# Side chain by side chain: a minibinder for serine acetyltransferase

The target was serine acetyltransferase from Bacteroides.

Target sequence: MVVEILHASQWCHKHKFRVGEKLFDGLMHLLCAADIRGCSDIHPSVSFSHGAHGVIINKDAIIGEKCIIGAKVTLGNAFPHGGAPRLGKYVYVGVGAFIGGNIKVADYVVVGANSVLTKDVLEPEVIVAGVPAKVIRKLTDEEKRMLEW

Starting minibinder: HIIDKLKKVVEDIFKKVLKKEKDKEIKEKLKKLKKLLKELFELFKKDPNDPNVPKLIQEIFETMGEFIDKLDPETRIGIFKILITIINMMSN

A model of the two together, with the target as the first chain:
Amino acid sequence: MVVEILHASQWCHKHKFRVGEKLFDGLMHLLCAADIRGCSDIHPSVSFSHGAHGVIINKDAIIGEKCIIGAKVTLGNAFPHGGAPRLGKYVYVGVGAFIGGNIKVADYVVVGANSVLTKDVLEPEVIVAGVPAKVIRKLTDEEKRMLEW
Amino acid sequence: HIIDKLKKVVEDIFKKVLKKEKDKEIKEKLKKLKKLLKELFELFKKDPNDPNVPKLIQEIFETMGEFIDKLDPETRIGIFKILITIINMMSN
């Protein structure tokens, strides 16, 4: 349902149907308790865990192919600086994580639950976690295969 | 076929809503919306890529915007689910 509502809002945005875009963005808020808008650059293959409850995605964020976004995740700004995160492919964002600022997150990065990530993660295939988030270790081959759904 | 199922859902929704709505002006807008949805289904069935499909969807949204707040929540959500289904079929 989340992905279907998002696709419908993105379609309205592309065709400049502003009434439809607003209605579907409102429906996302009412039915999913999520702030995910059709103007966002979110790849169609992105999935949302737990019905995207409490997810907030800044409209300028970029989310690449096959990312998984957990409940209560925020992709936002980092005061005092503007901008929004850019996630690569196959990024996993654990429940409750905050990713903020004009930062890049490389392919196959796992962001641990409830982590606060405000700096670039340019090394692919790593796990970052904590407040502030830091690289903990590289993914195992098995963990990388688990991300390739 | 999914279009035939959607036609039945539209008939069921609008039969219920038109029966209980007493405001003449809202009734006429509901009849217009039903007609537009039926036209959309026929056009989509013929050719999902017809350039008039997006235009008809836009007219449906404009018509809904005039009175959507006066509809009960169940009816609003039902109409939105129909449109979500059609739009997602166009993306495939």

All structures and effects on binding described here came from computer predictions, not from laboratory measurements.

## Step 1: Gly65Ala

Gly65, in the binder's third helix, had no steady contact with the target. After Gly65Ala, the predicted affinity was about the same, and the starting design remained the running best.

The new methyl group rested against the target's Val19. Alanine generally suits a helix better than glycine, but neither that nor the contact made an evident difference here.

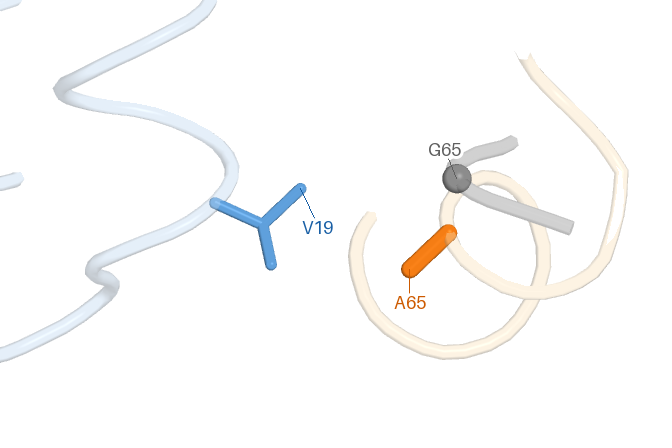
Gly65Ala beside the target's Val19, with the old side chain in gray, the new one in orange and target residues in blue. Dashes in these pictures mark polar contacts in a single prediction; the text follows the consensus of the predictions, so the two can differ.

## Step 2: Ile2Met

Ile2 sat at the start of the binder's first helix, with no lasting hold on the target. If I had to sum up the prediction for Ile2Met in a word, it'd be neutral, and the change was dropped.

Methionine did not engage the target either, so the swap probably left the interface alone.

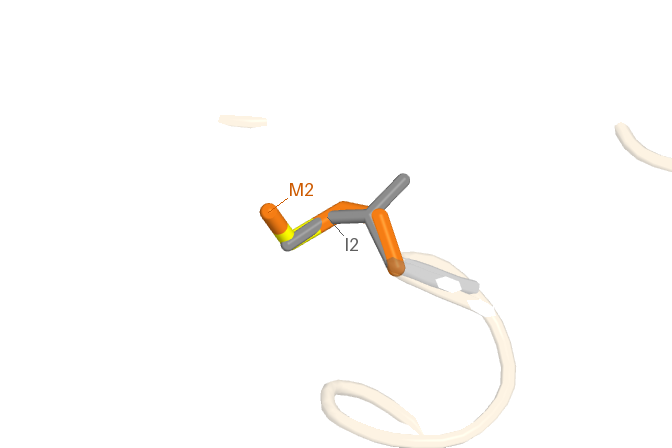
Ile2Met, with no target residue close enough to draw.

## Step 3: Lys55Asp

Lys55, in the binder's third helix, made no consistent target contact. The Lys55Asp variant was predicted to roughly keep the affinity of the running best, and did not replace it.

Aspartate also found no partner on the target, which may be why reversing the charge mattered so little.

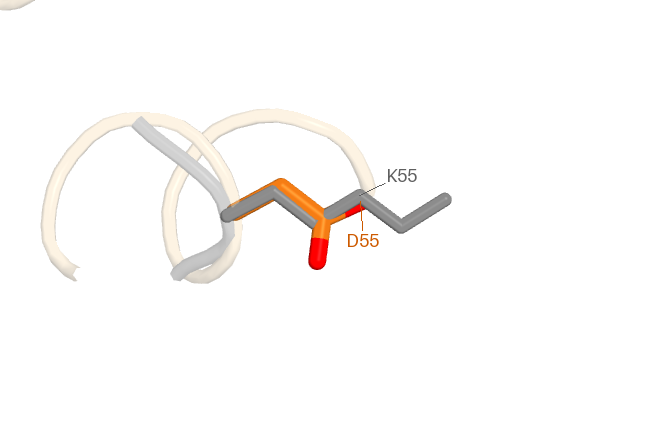
Lys55Asp, with no target residue within drawing distance.

## Step 4: Phe61Met

Phe61, in the binder's third helix, lay against the target's Cys12, Val19, Gly20 and Phe24. After Phe61Met, the predicted affinity was lower, so phenylalanine stayed.

The variant could not be placed reliably on the target. Methionine is hydrophobic too, but a slim, flexible chain probably could not cover this patch as a broad, rigid ring did.

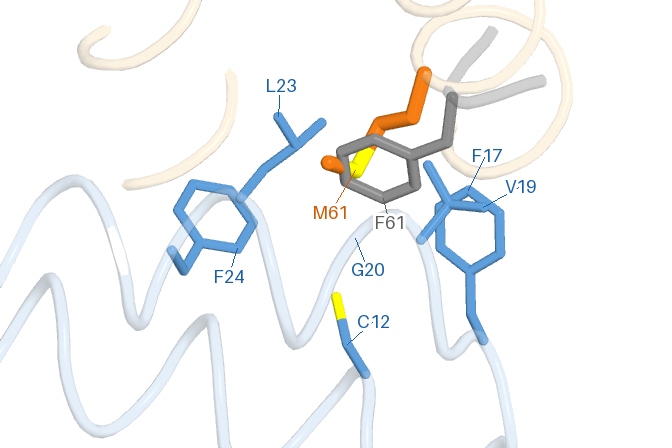
Phe61Met among the target's Cys12, Phe17, Val19, Gly20, Leu23 and Phe24.

## Step 5: Gln58Val

Gln58, a turn earlier in the same binder helix, leaned on Phe17 in a target loop. In a word, the prediction for Gln58Val was worse, and the change was discarded.

The variant's position on the target was uncertain. Valine is shorter, lacks a polar tip and branches right beside the backbone, so it may have fitted both Phe17 and its own helix less well.

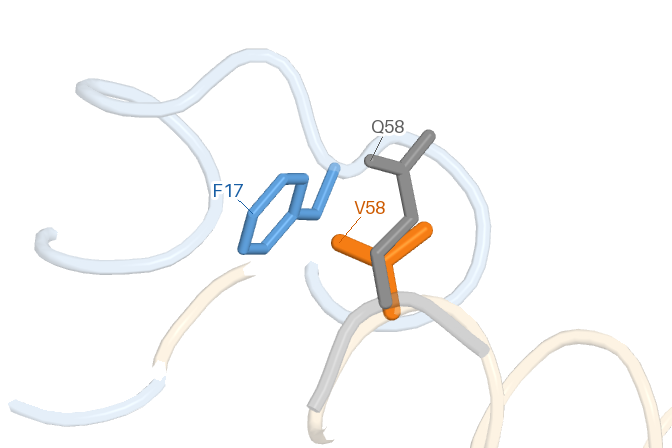
Gln58Val near the target's Phe17, with the variant laid onto the earlier design's pose.

## Step 6: Ile87Leu

Ile87, in the binder's fourth helix, nestled against the target's Ala8, Trp11 and Phe24. The Ile87Leu variant was predicted to lose affinity, and was not kept.

No dependable binding arrangement emerged. Leucine has the same atoms as isoleucine but branches one carbon farther out, which suggests that shape mattered here as well as greasiness.

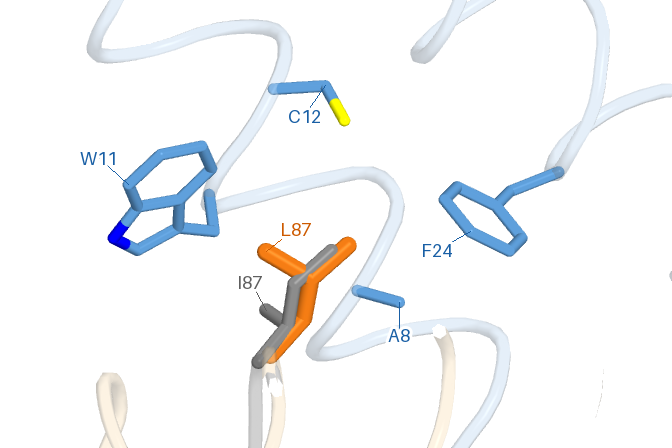
Ile87Leu with the target's Ala8, Trp11, Cys12 and Phe24.

## Step 7: Pro73Leu

Pro73, in the binder's fourth helix, had no regular contact with the target. After Pro73Leu, the predicted affinity was higher, and this variant became the running best.

Leu73 just grazed the target's Leu30. A longer hydrophobic side chain may have extended the edge of the interface, though so light a touch hardly explains the gain. Removing proline's constraint on the backbone could also have helped.

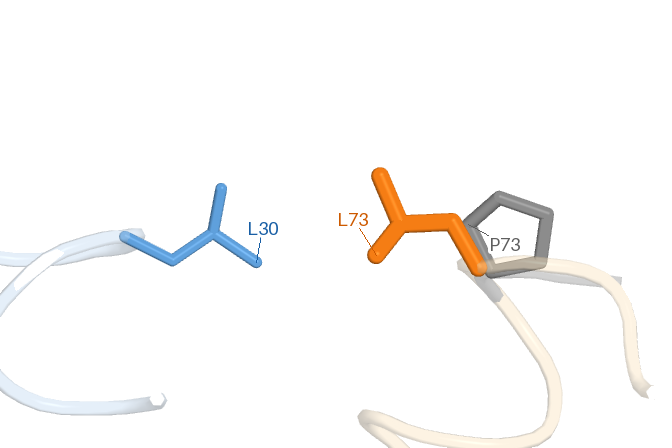
Pro73Leu next to the target's Leu30.

## Step 8: Asn88Lys

Asn88, late in the binder's fourth helix, touched the target's Glu4 and formed a hydrogen bond to its backbone. My summary of the prediction for Asn88Lys would be much better. It joined Leu73 in the running best.

Lys88 gave up the hydrogen bond but still lay along Glu4, and a long, positively charged side chain plausibly suited that acidic neighbor. The fit shifted elsewhere too. The binder's Ile57, Met64 and Leu73 settled against the target's Phe17, Leu23 and Leu30, respectively, while the binder's Pro54 left the target's Trp11. Some of the benefit may have come from this wider adjustment.

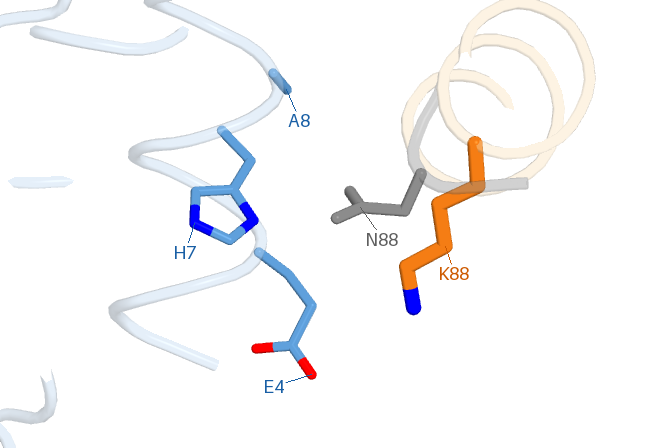
Asn88Lys with the target's Glu4, His7 and Ala8.

## Step 9: Leu83Lys

Leu83, in the binder's fourth helix, only brushed the target's Phe24. The Leu83Lys variant was predicted to lose a great deal of affinity, so the running best stood.

The binder took up a different pose, in which Lys83 had no steady target contact. Burying a charge beside a hydrophobic surface is costly, and leucine may also have supported the binder's own fold.

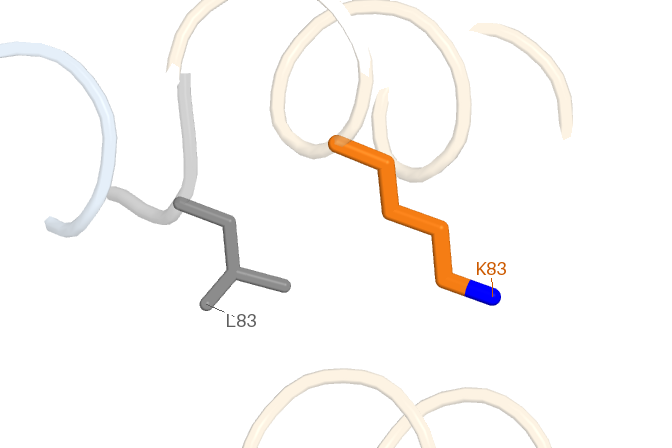
Leu83Lys, with the old binder laid onto the new pose and no target residue near enough to draw.

## Step 10: Phe61Ala

By now the binder's Phe61 touched the target's Phe17 as well as Cys12, Val19, Gly20 and Phe24. After Phe61Ala, the predicted affinity was far lower, and the change was rejected.

The prediction gave no trustworthy placement for the binder. Cutting the ring back to a methyl group likely left a hollow in the interface. Together with the methionine result, this pointed to a need for aromatic bulk.

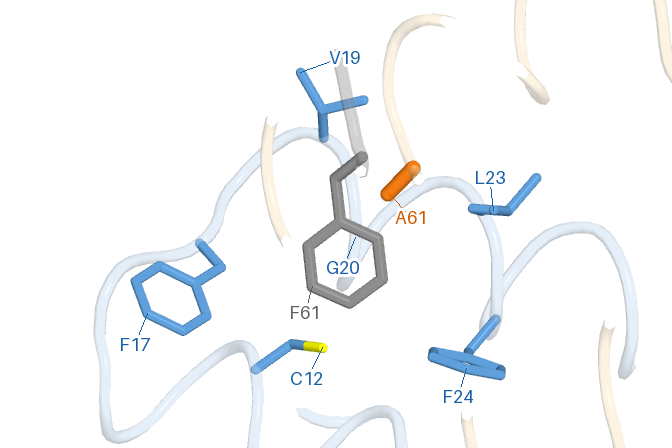
Phe61Ala among the target's Cys12, Phe17, Val19, Gly20, Leu23 and Phe24.

## Step 11: Ile87Leu

Ile87Leu came up again, now in a binder carrying Leu73 and Lys88, where Ile87 still met the target's Ala8, Trp11 and Phe24. The short version of this prediction was much worse, and isoleucine stayed.

Once more, the binder's placement was unreliable. A loss in both backgrounds strengthened the inference that this spot favored isoleucine's particular shape.

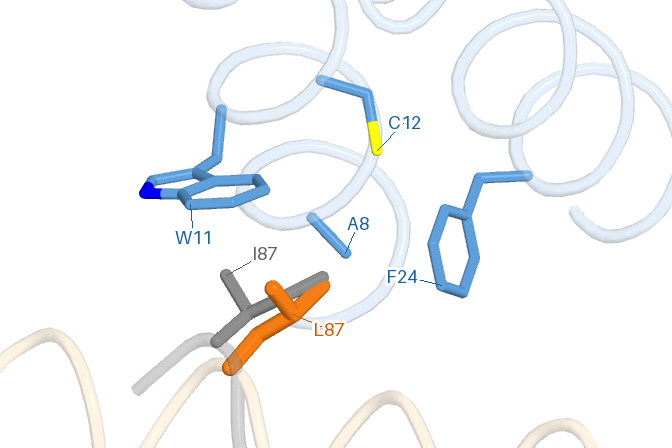
Ile87Leu alongside the target's Ala8, Trp11, Cys12 and Phe24.

## Step 12: Gly65Ala

Gly65Ala also returned, with the binder's Gly65 now lightly touching the target's Val19 and Leu23. The variant was predicted to gain affinity, and became the running best, carrying Ala65, Leu73 and Lys88.

Ala65 made the same faint contacts as glycine. Elsewhere, the binder's Pro54 gained the target's Phe17 and its Phe61 gained the target's Leu23, while its Ile57 lost the target's Trp11. Alanine may have steadied the helix or adjusted its seating. Since it was neutral in step 1, its value seemed to depend on the changes adopted in between.

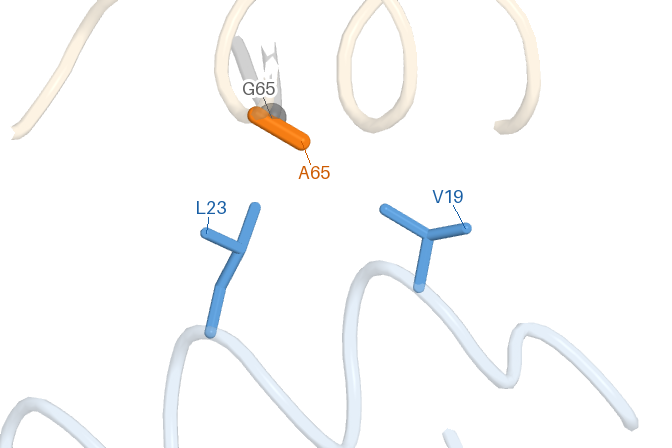
Gly65Ala beside the target's Val19 and Leu23.

## Step 13: Phe80Tyr

Phe80, in the binder's fourth helix, pressed against the target's Leu23, Phe24 and Leu27. After Phe80Tyr, the predicted affinity was essentially unchanged, and the running best kept phenylalanine.

Tyr80 held the same partners, although the binder's Leu73 slipped away from the target's Leu30. The ring probably did the work, with the added hydroxyl merely tolerated.

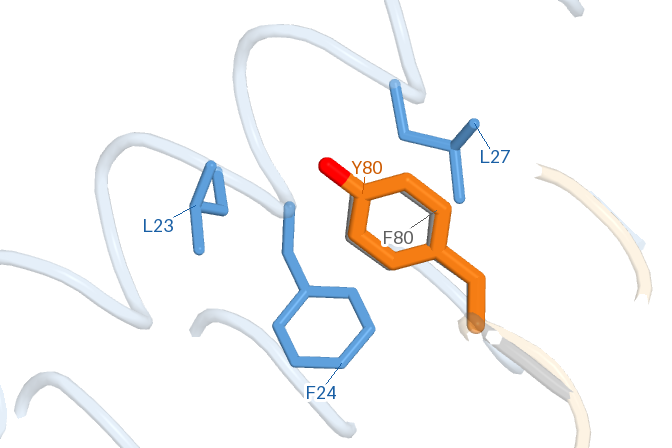
Phe80Tyr with the target's Leu23, Phe24 and Leu27.

## Step 14: Glu59Asp

Glu59, in the binder's third helix, had no persistent contact with the target. One word covered the prediction for Glu59Asp: neutral. It was not carried forward.

Aspartate likewise stayed off the target, so a shorter side chain with the same charge presumably had little to disturb.

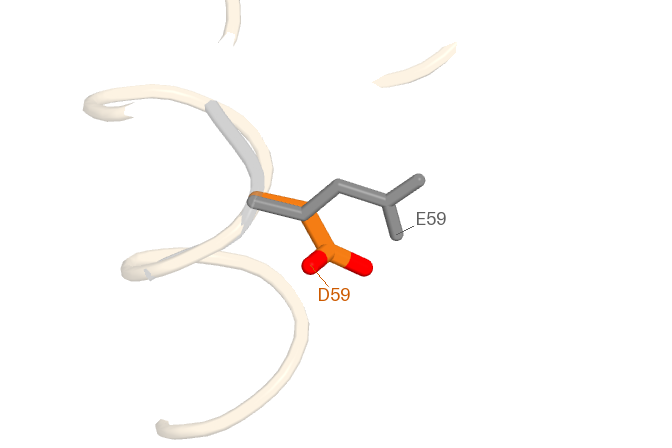
Glu59Asp, with no target residue close enough to show.

## Step 15: Gln58Phe

The binder's Gln58 still rested on the target's Phe17. The Gln58Phe variant was predicted to suffer a large loss of affinity, and was set aside.

Aromatic rings often pair well, yet this variant had no convincing docked position. The ring may have been too bulky beside the target loop. As valine had also lost ground, extra hydrophobicity did not seem to be what the site needed.

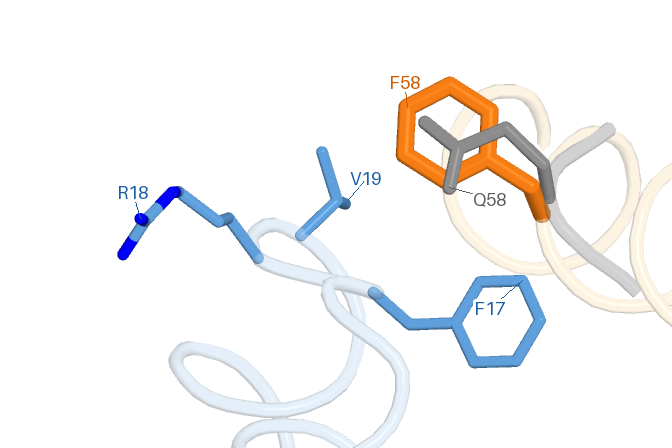
Gln58Phe near the target's Phe17, Arg18 and Val19, with the variant laid onto the earlier design's pose.

## Step 16: Gln58Glu

This change altered the same binder glutamine, lying against the target's Phe17. After Gln58Glu, the predicted affinity was about level with the running best, which stayed as it was.

Glu58 kept the contact with Phe17, while the binder's Leu73 lost its contact with the target's Leu30. Glutamate closely matches glutamine in size and shape. Its tolerance, unlike valine or phenylalanine, suggested that a slender side chain with a polar tip mattered more than charge.

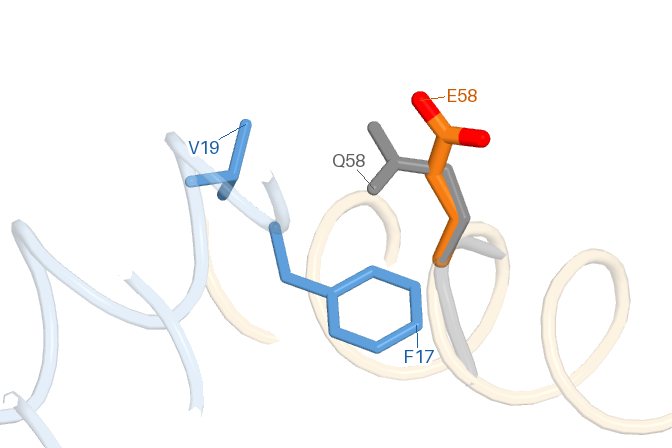
Gln58Glu with the target's Phe17 and Val19.

## What this target wants from a binder

The best design overall was the one from step 12, combining Gly65Ala, Pro73Leu and Asn88Lys. It had a confidently modelled interface and was predicted to bind far better than the starting design.

Final minibinder: HIIDKLKKVVEDIFKKVLKKEKDKEIKEKLKKLKKLLKELFELFKKDPNDPNVPKLIQEIFETMAEFIDKLDLETRIGIFKILITIIKMMSN

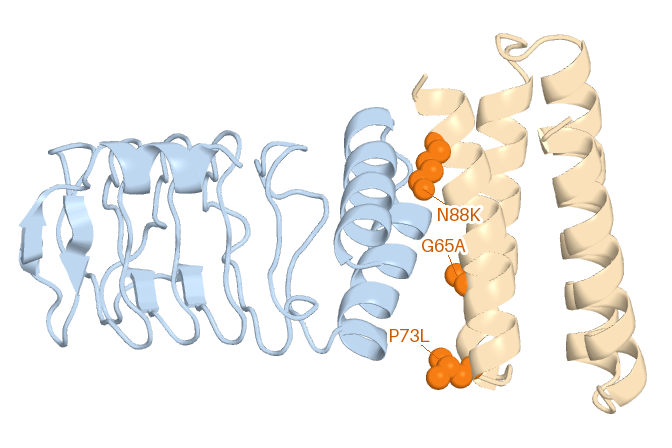
The whole final complex, with the target in pale blue, the binder in pale orange and the side chains that differ from the start as orange spheres.

The predictions favored a closely fitted hydrophobic face on the binder's third and fourth helices. Position 61 did best with phenylalanine, spread over the target's Cys12, Phe17, Val19, Gly20, Leu23 and Phe24. Position 87 preferred isoleucine against the target's Ala8, Trp11 and Phe24. Position 80 accepted either phenylalanine or tyrosine over the target's Leu23, Phe24 and Leu27.

Around that core, the predictions favored lysine at binder position 88, which formed a salt bridge with the target's Glu4 in the final model. They also favored leucine at 73 near the target's Leu30, alanine at 65 once those two were present, and glutamine or glutamate at 58 against the target's Phe17.

The binder's Pro54, Ile57, Met64, Ile77, Lys81, Ile84 and Met90 completed the interface but were never varied, so their preferences remained open. The changes at positions 2, 55 and 59, which lacked steady target contacts, made little predicted difference.

The predictions argued against removing the ring at binder position 61, putting leucine at 87, placing valine or phenylalanine at 58, and introducing lysine at 83, even though the leucine there only skimmed the target.